User: What surface of the target does the binder cover?

Reply: A patch of strands and neighbouring loops on a DUF3168 domain-containing protein from Sphingomonadales, with aromatic, aliphatic and acidic side chains. Every structure and binding outcome here is computed, not measured.

User: The binder is a nanobody, numbered sequentially along its chain.

The target sequence is: MTSMDAHFGRPNLLRNKDIRRRGADPLPLLLAQLLLRAGRPTVIDRTTSRPWASALFEGQRHTIWLRFSGAEAQKQKDRLLAGLDDAEWTLPGHFVADIAVDGEGVADEDVWVRLSALTIRDW

The starting nanobody is: QVQLVESGGGLVQAGGSLRLSCAASGSTFNPNAMGWYRQAPGKQRELVATILRSGATDYADSVKGRFTISRDNAKNTVYLQMNSLKPEDTAVYYCRHIGKIDGTQRPYWGQGTQVTVSS

Modelled complex:
């Protein structure tokens, strides 16, 4: 079954543009990939995102706090960060223009890392 | 795999000029866009200049009018001409592709090239 046949005969109460834009937020999928890379029980403590734009590009700058806990916390942090600059991210309609450590430390016996990631809408 | 090698950095007095080069190995590498990034100690890495395959360019406000990005597709090389350098331009400069190649994005970073601007 092809997805193209599934959508031609349906009334659309929302514009196609609105549907595509609603599903295009890159952050949830980026976070899922970060968590997979780090391994359980690592969690995302918080995120903030700000619009970012230039003459040629449009996107968002994300600040992402990860918290590593348990006996493997330091090893999981090291695994997340090893090769972070070389990592490939799969974000439909977007790409990661930059991702880097912006801070790290220990709080309440957990290890934390703050990442800065710039996502740009693909052309 | 692809390697990007930056060169041309050095020590220069404020007001001076440098020309950075970014040579790509792996001759099938032809991204839609290339960029120059810089990172000063203790600061976030920032994108300062971009060039599309079409030749269209873009610059961060902090370098507009002073920096010029160009590319030579035959040599698989991207250049950054930096004029009227200021101490705040001191950073490690990196080049990288911007966007996806053949449906995937694989970032390739080198060691960068150090630019130091003295007053």
């Amino acid at each position: 079954m092809t997805s193209m046949d599934a959508h031609f005969g349906r009334p659309n109460l929302l514009r196609n543009k609105d549907i595509r834009r609603r599903g295009a937020d890159p952050l949830p999928l980026l976070l899922a990939q970060l968590l997979l890379r780090a391994g359980r029980p690592t969690v995302i403590d918080r995120t903030t995102s700000r619009p970012w734009a230039s003459a040629l590009f449009e996107g968002q700058r994300h600040t992402i706090w990860l918290r590593f806990s348990g006996a493997e916390a330091q090893k999981q942090k090291d695994r997340l960060l090893a090769g972070l600059d070389d990592a490939e991210w799969t974000l439909p309609g977007h790409f990661v223009a930059d991702i880097a450590v912006d801070g790290e430390g220990v709080a309440d016996e957990d290890v934390w890392v703050r990442l800065s990631a710039l996502t740009i809408r693909d052309w | 795999q692809v390697q990007l090698v930056e060169s041309g950095g050095g020590l220069v007095q404020a007001g001076g000029s440098l020309r950075l080069s970014c040579a790509a190995s792996g001759s099938t590498f032809n991204p839609n866009a290339m960029g120059w990034y810089r990172q000063a100690p203790g600061k976030q890495r920032e994108l300062v200049a971009t060039i599309l395959r079409s030749g269209a360019t873009d610059y961060a406000d902090s370098v507009k009018g002073r920096f010029t990005i160009s590319r030579d597709n035959a040599k698989n090389t991207v250049y950054l001409q930096m004029n009227s350098l200021k101490p705040e331009d001191t950073a490690v400069y990196y080049c990288r592709h911007i966007g996806k190649i053949d449906g995937t994005q694989r970032p390739y970073w080198g060691q960068g090239t150090q630019v130091t601007v003295s007053s």

What happens with T50->N in CDR2, plus T104->L and R106->F in CDR3?

Reply: The start has no reliable pose, so the old residues have no assignable contacts. This step underperforms in silico. The variant is equally unsettled, leaving no contacts to explain why.

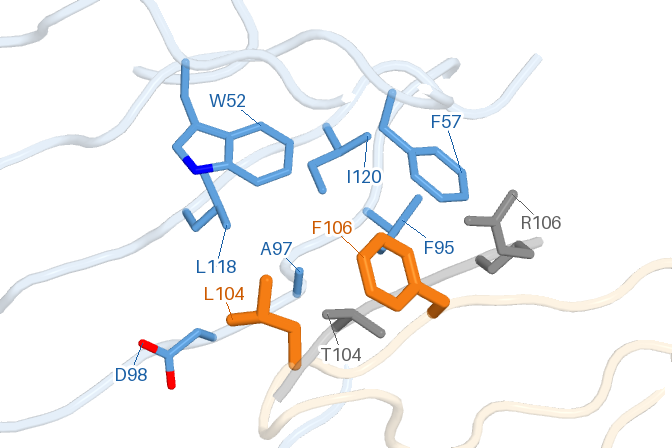
T104->L and R106->F, superposed near target F57, F95 and D98, with old side chains gray, new ones orange and target residues blue. In every panel, a dashed line is a polar contact in that particular model; the description keeps to bonds found in a majority of the models.

User: And D58->H in CDR2 with I98->F in CDR3?

Reply: Again, neither old residue has a known partner. The pair is predicted to bind worse, still without a dependable pose, so the start remains the incumbent, the best design so far.

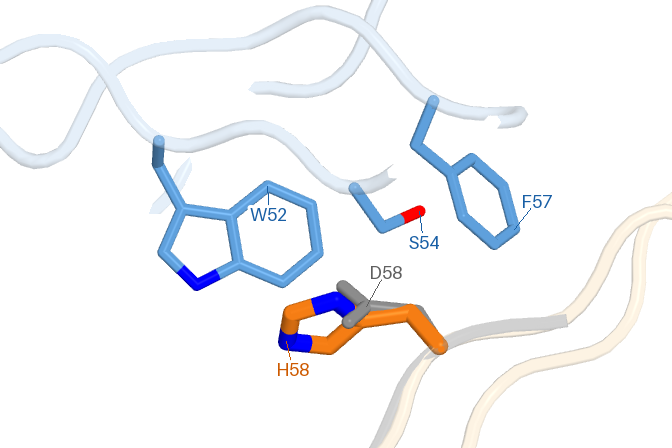
D58->H, superposed near target W52, S54 and F57.

User: What about P107->Q in CDR3?

Reply: The proline has no defined contacts either. The modelled interface improves greatly, making this the incumbent. A confident pose appears, with Q107 lying against target D86 and hydrogen-bonding to the backbone of target A87. Glutamine can donate hydrogen bonds and frees the backbone from proline's ring, and either may help.

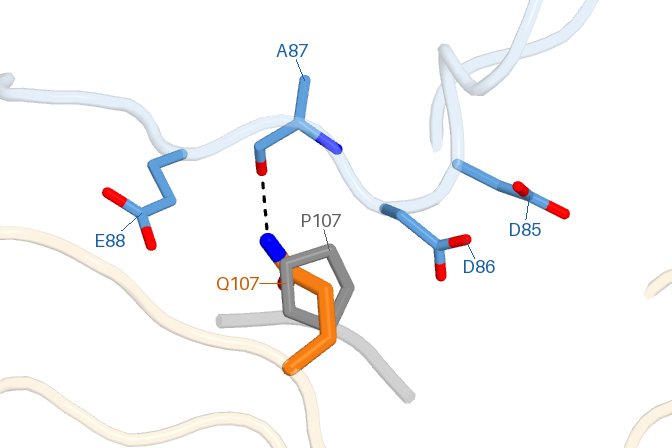
P107->Q beside target D86 and A87.

User: How do L52->A in CDR2 and R106->Q fare?

Reply: Binder L52 rests on target I120, and R106 forms a salt bridge with target E88. The result is a large predicted loss. No convincing pose survives, perhaps because hydrophobic bulk and a charge pair vanish together.

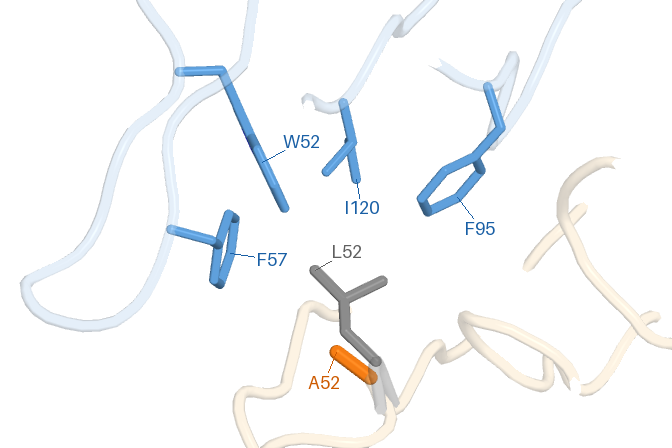
L52->A, superposed near target W52, F57 and I120.

User: Suppose L52->I, D58->S and, in CDR3, G103->W?

Reply: Besides the leucine's contact with target I120, binder D58 touches and hydrogen-bonds to target W52, while G103 grazes target W89 and T90. The trio underperforms badly in silico. The pose becomes uncertain; tryptophan may be too large for glycine's place, but no substitution is isolated.

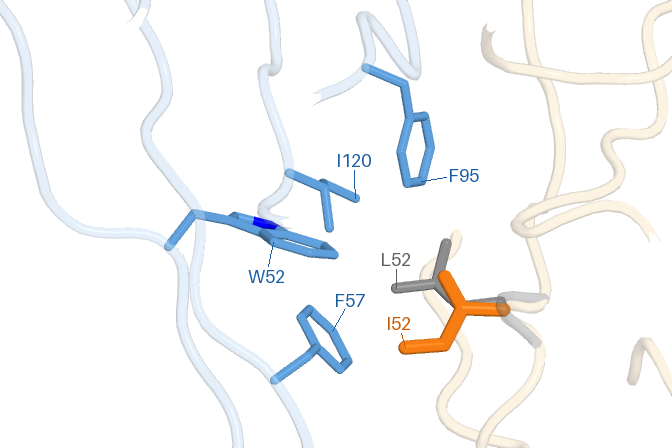
L52->I, superposed near target W52, F57 and I120.

User: And F29->I in CDR1 with D58->I?

Reply: F29 makes no lasting contact, and D58 has its hydrogen bond to target W52. This pair is predicted to bind far better and becomes the incumbent. I58 nestles against target W52 and L118, although the R106 salt bridge drops out. Since I29 also makes no lasting contact, replacing a charge beside hydrophobic residues is the likelier cause, though it is not tested alone.

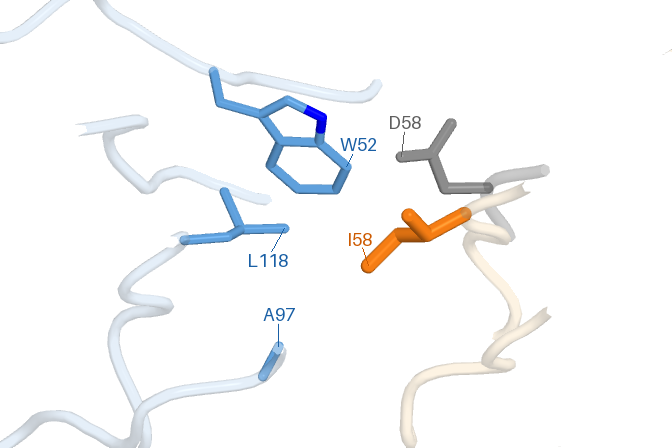
D58->I beside target W52 and L118.

User: What does T104->I do?

Reply: T104 leans on target E88 and hydrogen-bonds to target T90. The prediction is essentially unchanged, so the incumbent stays. Isoleucine keeps the E88 contact without the hydrogen bond, the R106 salt bridge returns, and binder L52 leaves target W52. These changes may cancel out.

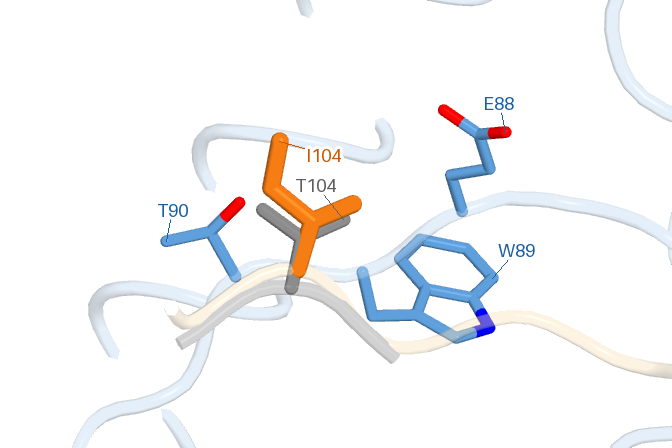
T104->I beside target E88 and T90.

User: What about R96->F in CDR3?

Reply: R96 hydrogen-bonds to the backbone of target A97. The modelled interface deteriorates sharply. The nanobody adopts a different pose, with F96 against target F57. Arginine's long reach to that backbone probably helps hold the binder in place.

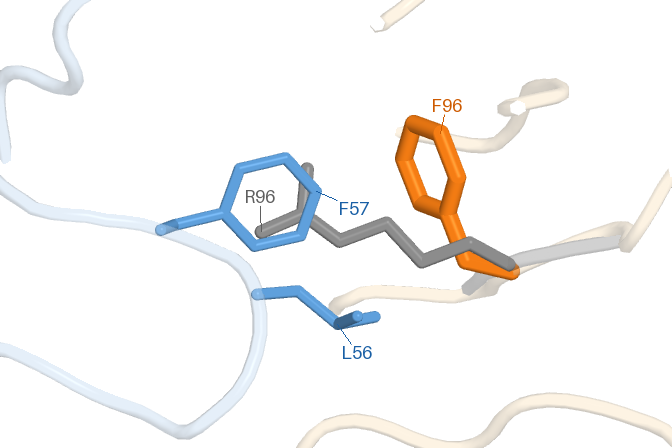
R96->F, superposed near target L56 and F57.

User: And A33->V in CDR1, with L52->W and R96->N?

Reply: Binder A33 sits on target F95, L52 contacts target W52, F57 and I120, and R96 has its bond to target A97. A large predicted loss follows, with no trustworthy pose. Crowding from the larger residues or asparagine's shorter reach could each be responsible.

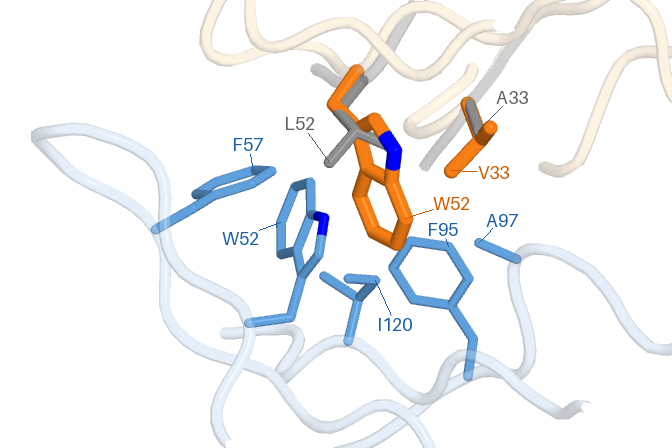
L52->W and A33->V, superposed near target F57, F95 and I120.

User: How about I98->F with Q107->A?

Reply: Binder I98 lies on target F95 and A97, and Q107 engages target D86 and A87. The variant is predicted to bind much worse. F98 keeps the same partners, but A107 loses the hydrogen bond and only brushes D86. The pose shifts, breaking the links from binder Y37 to target D98 and binder R45 to target D85. Losing glutamine's anchor is a plausible cause, though phenylalanine's bulk may contribute.

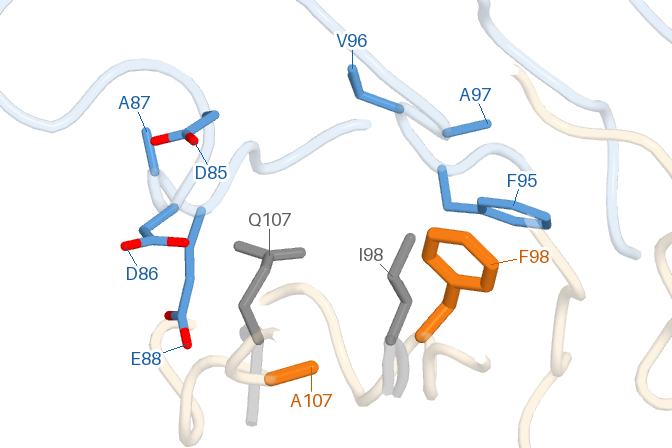
I98->F and Q107->A near target D86, A87, F95 and A97.

User: What happens with G103->P?

Reply: G103 only skims target W89, T90 and L91. Proline here underperforms heavily in silico, leaving no reliable pose. Such light contacts hardly explain that; CDR3 may need glycine's flexibility or small size, which also fits the earlier tryptophan variant.

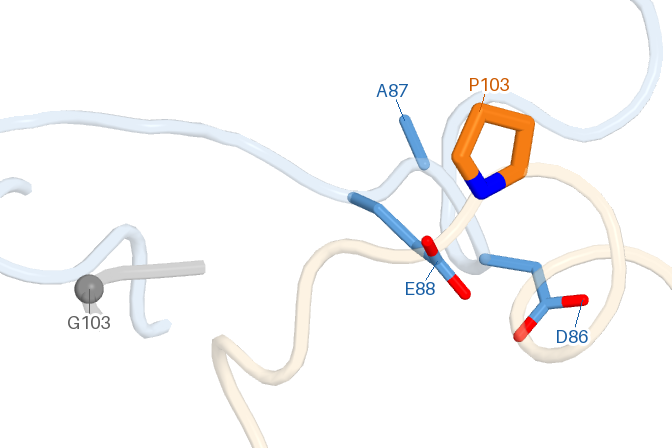
G103->P, superposed near target D86, A87 and E88.

User: And N32->L in CDR1, A56->G in CDR2 and T104->I together?

Reply: Binder N32 touches target F95, A56 grazes target W52, S54 and F57, and T104 contacts target E88 and T90. This step is a predicted gain, and all three substitutions enter the incumbent. L32 covers target F95 and D122, G56 brushes target L56, and I104 stays on E88. Binder S54 gains a hydrogen bond to the target L56 backbone, I58 reaches target F57, and the R106 salt bridge returns. T104->I is neutral alone, so the benefit probably involves leucine suiting the aromatic ring, glycine letting CDR2 settle, or both.

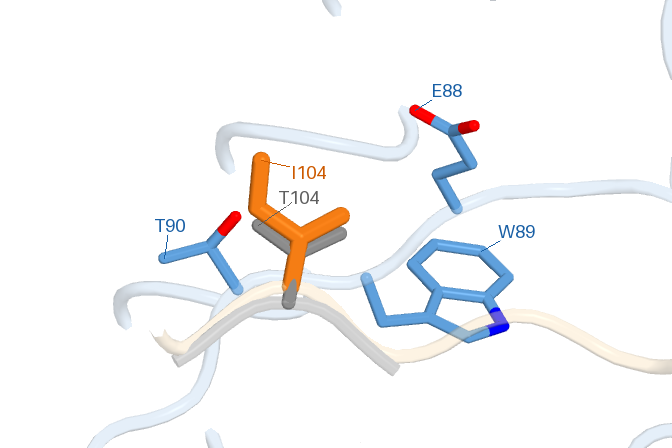
T104->I near target E88, W89 and T90.

User: What about T57->V in CDR2?

Reply: Binder T57 has only a glancing contact with target F57. The modelled interface holds steady, and threonine stays. Valine is similar in shape and just as peripheral, so the hydroxyl seems to matter little.

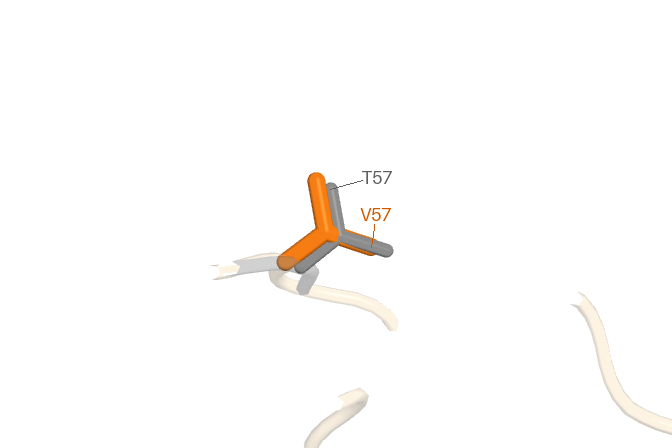
T57->V, with no target residue close enough to draw.

User: And A33->I with S54->L in CDR2?

Reply: A33 now scarcely meets target F95, and binder S54 bonds to the target L56 backbone. The modelled interface deteriorates markedly. I33 contacts target F95 and A97, and L54 contacts target L56 and F57, but serine's hydrogen bond is gone. Binder I98 also loses F95, and I58 loses F57, so the added bulk may displace existing packing.

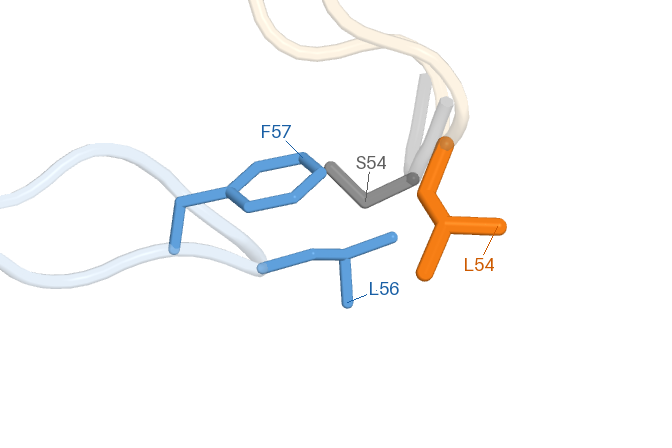
S54->L beside target L56 and F57.

User: How do G55->I in CDR2 and Q105->Y in CDR3 fare?

Reply: G55 lightly touches target L56. Q105 pairs backbone to backbone with target W89, hydrogen-bonds to the target V96 backbone, and lies against W89, F95 and V96. The pair is predicted to bind far worse. The pose shifts, with I55 meeting target W52, E58 and I120, and Y105 moving to target H94, F95 and D122. These contacts apparently cannot replace glutamine's bonds and the CDR2 contacts lost at target L56 and F57.

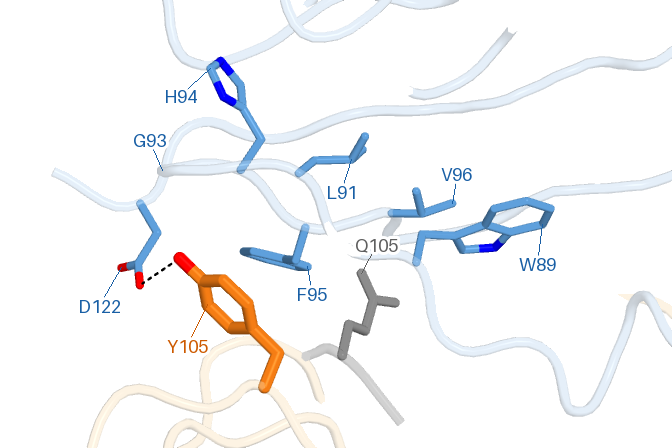
Q105->Y near target W89, F95, V96 and D122.

User: Which design is best overall, and what does this target want?

Reply: The best carries F29->I, N32->L, A56->G, D58->I, T104->I and P107->Q. It has a confident modelled interface and far outperforms the start in silico.

Its sequence is: QVQLVESGGGLVQAGGSLRLSCAASGSTINPLAMGWYRQAPGKQRELVATILRSGGTIYADSVKGRFTISRDNAKNTVYLQMNSLKPEDTAVYYCRHIGKIDGIQRQYWGQGTQVTVSS

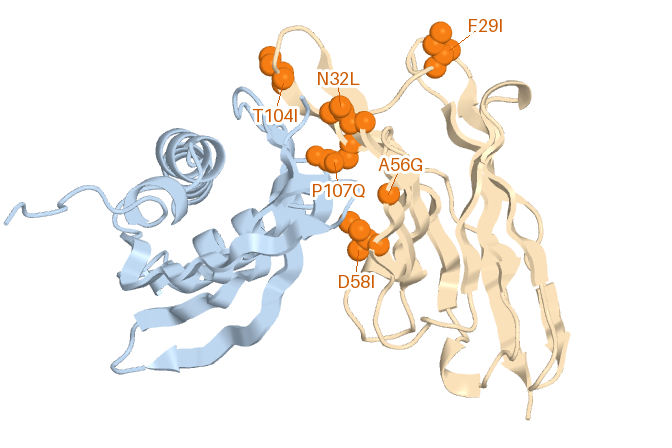
The final complex, with the target pale blue, the binder pale orange and side chains differing from the start as orange spheres.

The predictions favor medium-sized aliphatic side chains over the target's hydrophobic strands: binder L32 and I98 on target F95, and binder L52 and I58 on target F57, with L52 also reaching I120.

They also favor polar side chains that reach the target's backbone: binder Q107 to A87, R96 to A97, Q105 to V96 and S54 to L56. Single substitutions support Q107 and R96 most directly. Around these, binder R45, K100 and R106 pair with target D85, D122 and E88 respectively, although the last bridge comes and goes. Framework Y37 and L47 meet target D98, and framework W109 meets target D85.

Binder positions 57 and 104 tolerate the similar-sized swaps tried. The predictions disfavor proline at 103 or 107 and phenylalanine at 96. With less certainty, because those substitutions come in groups, they disfavor replacing L52 or Q105 and enlarging binder positions 33, 54, 55 or 98.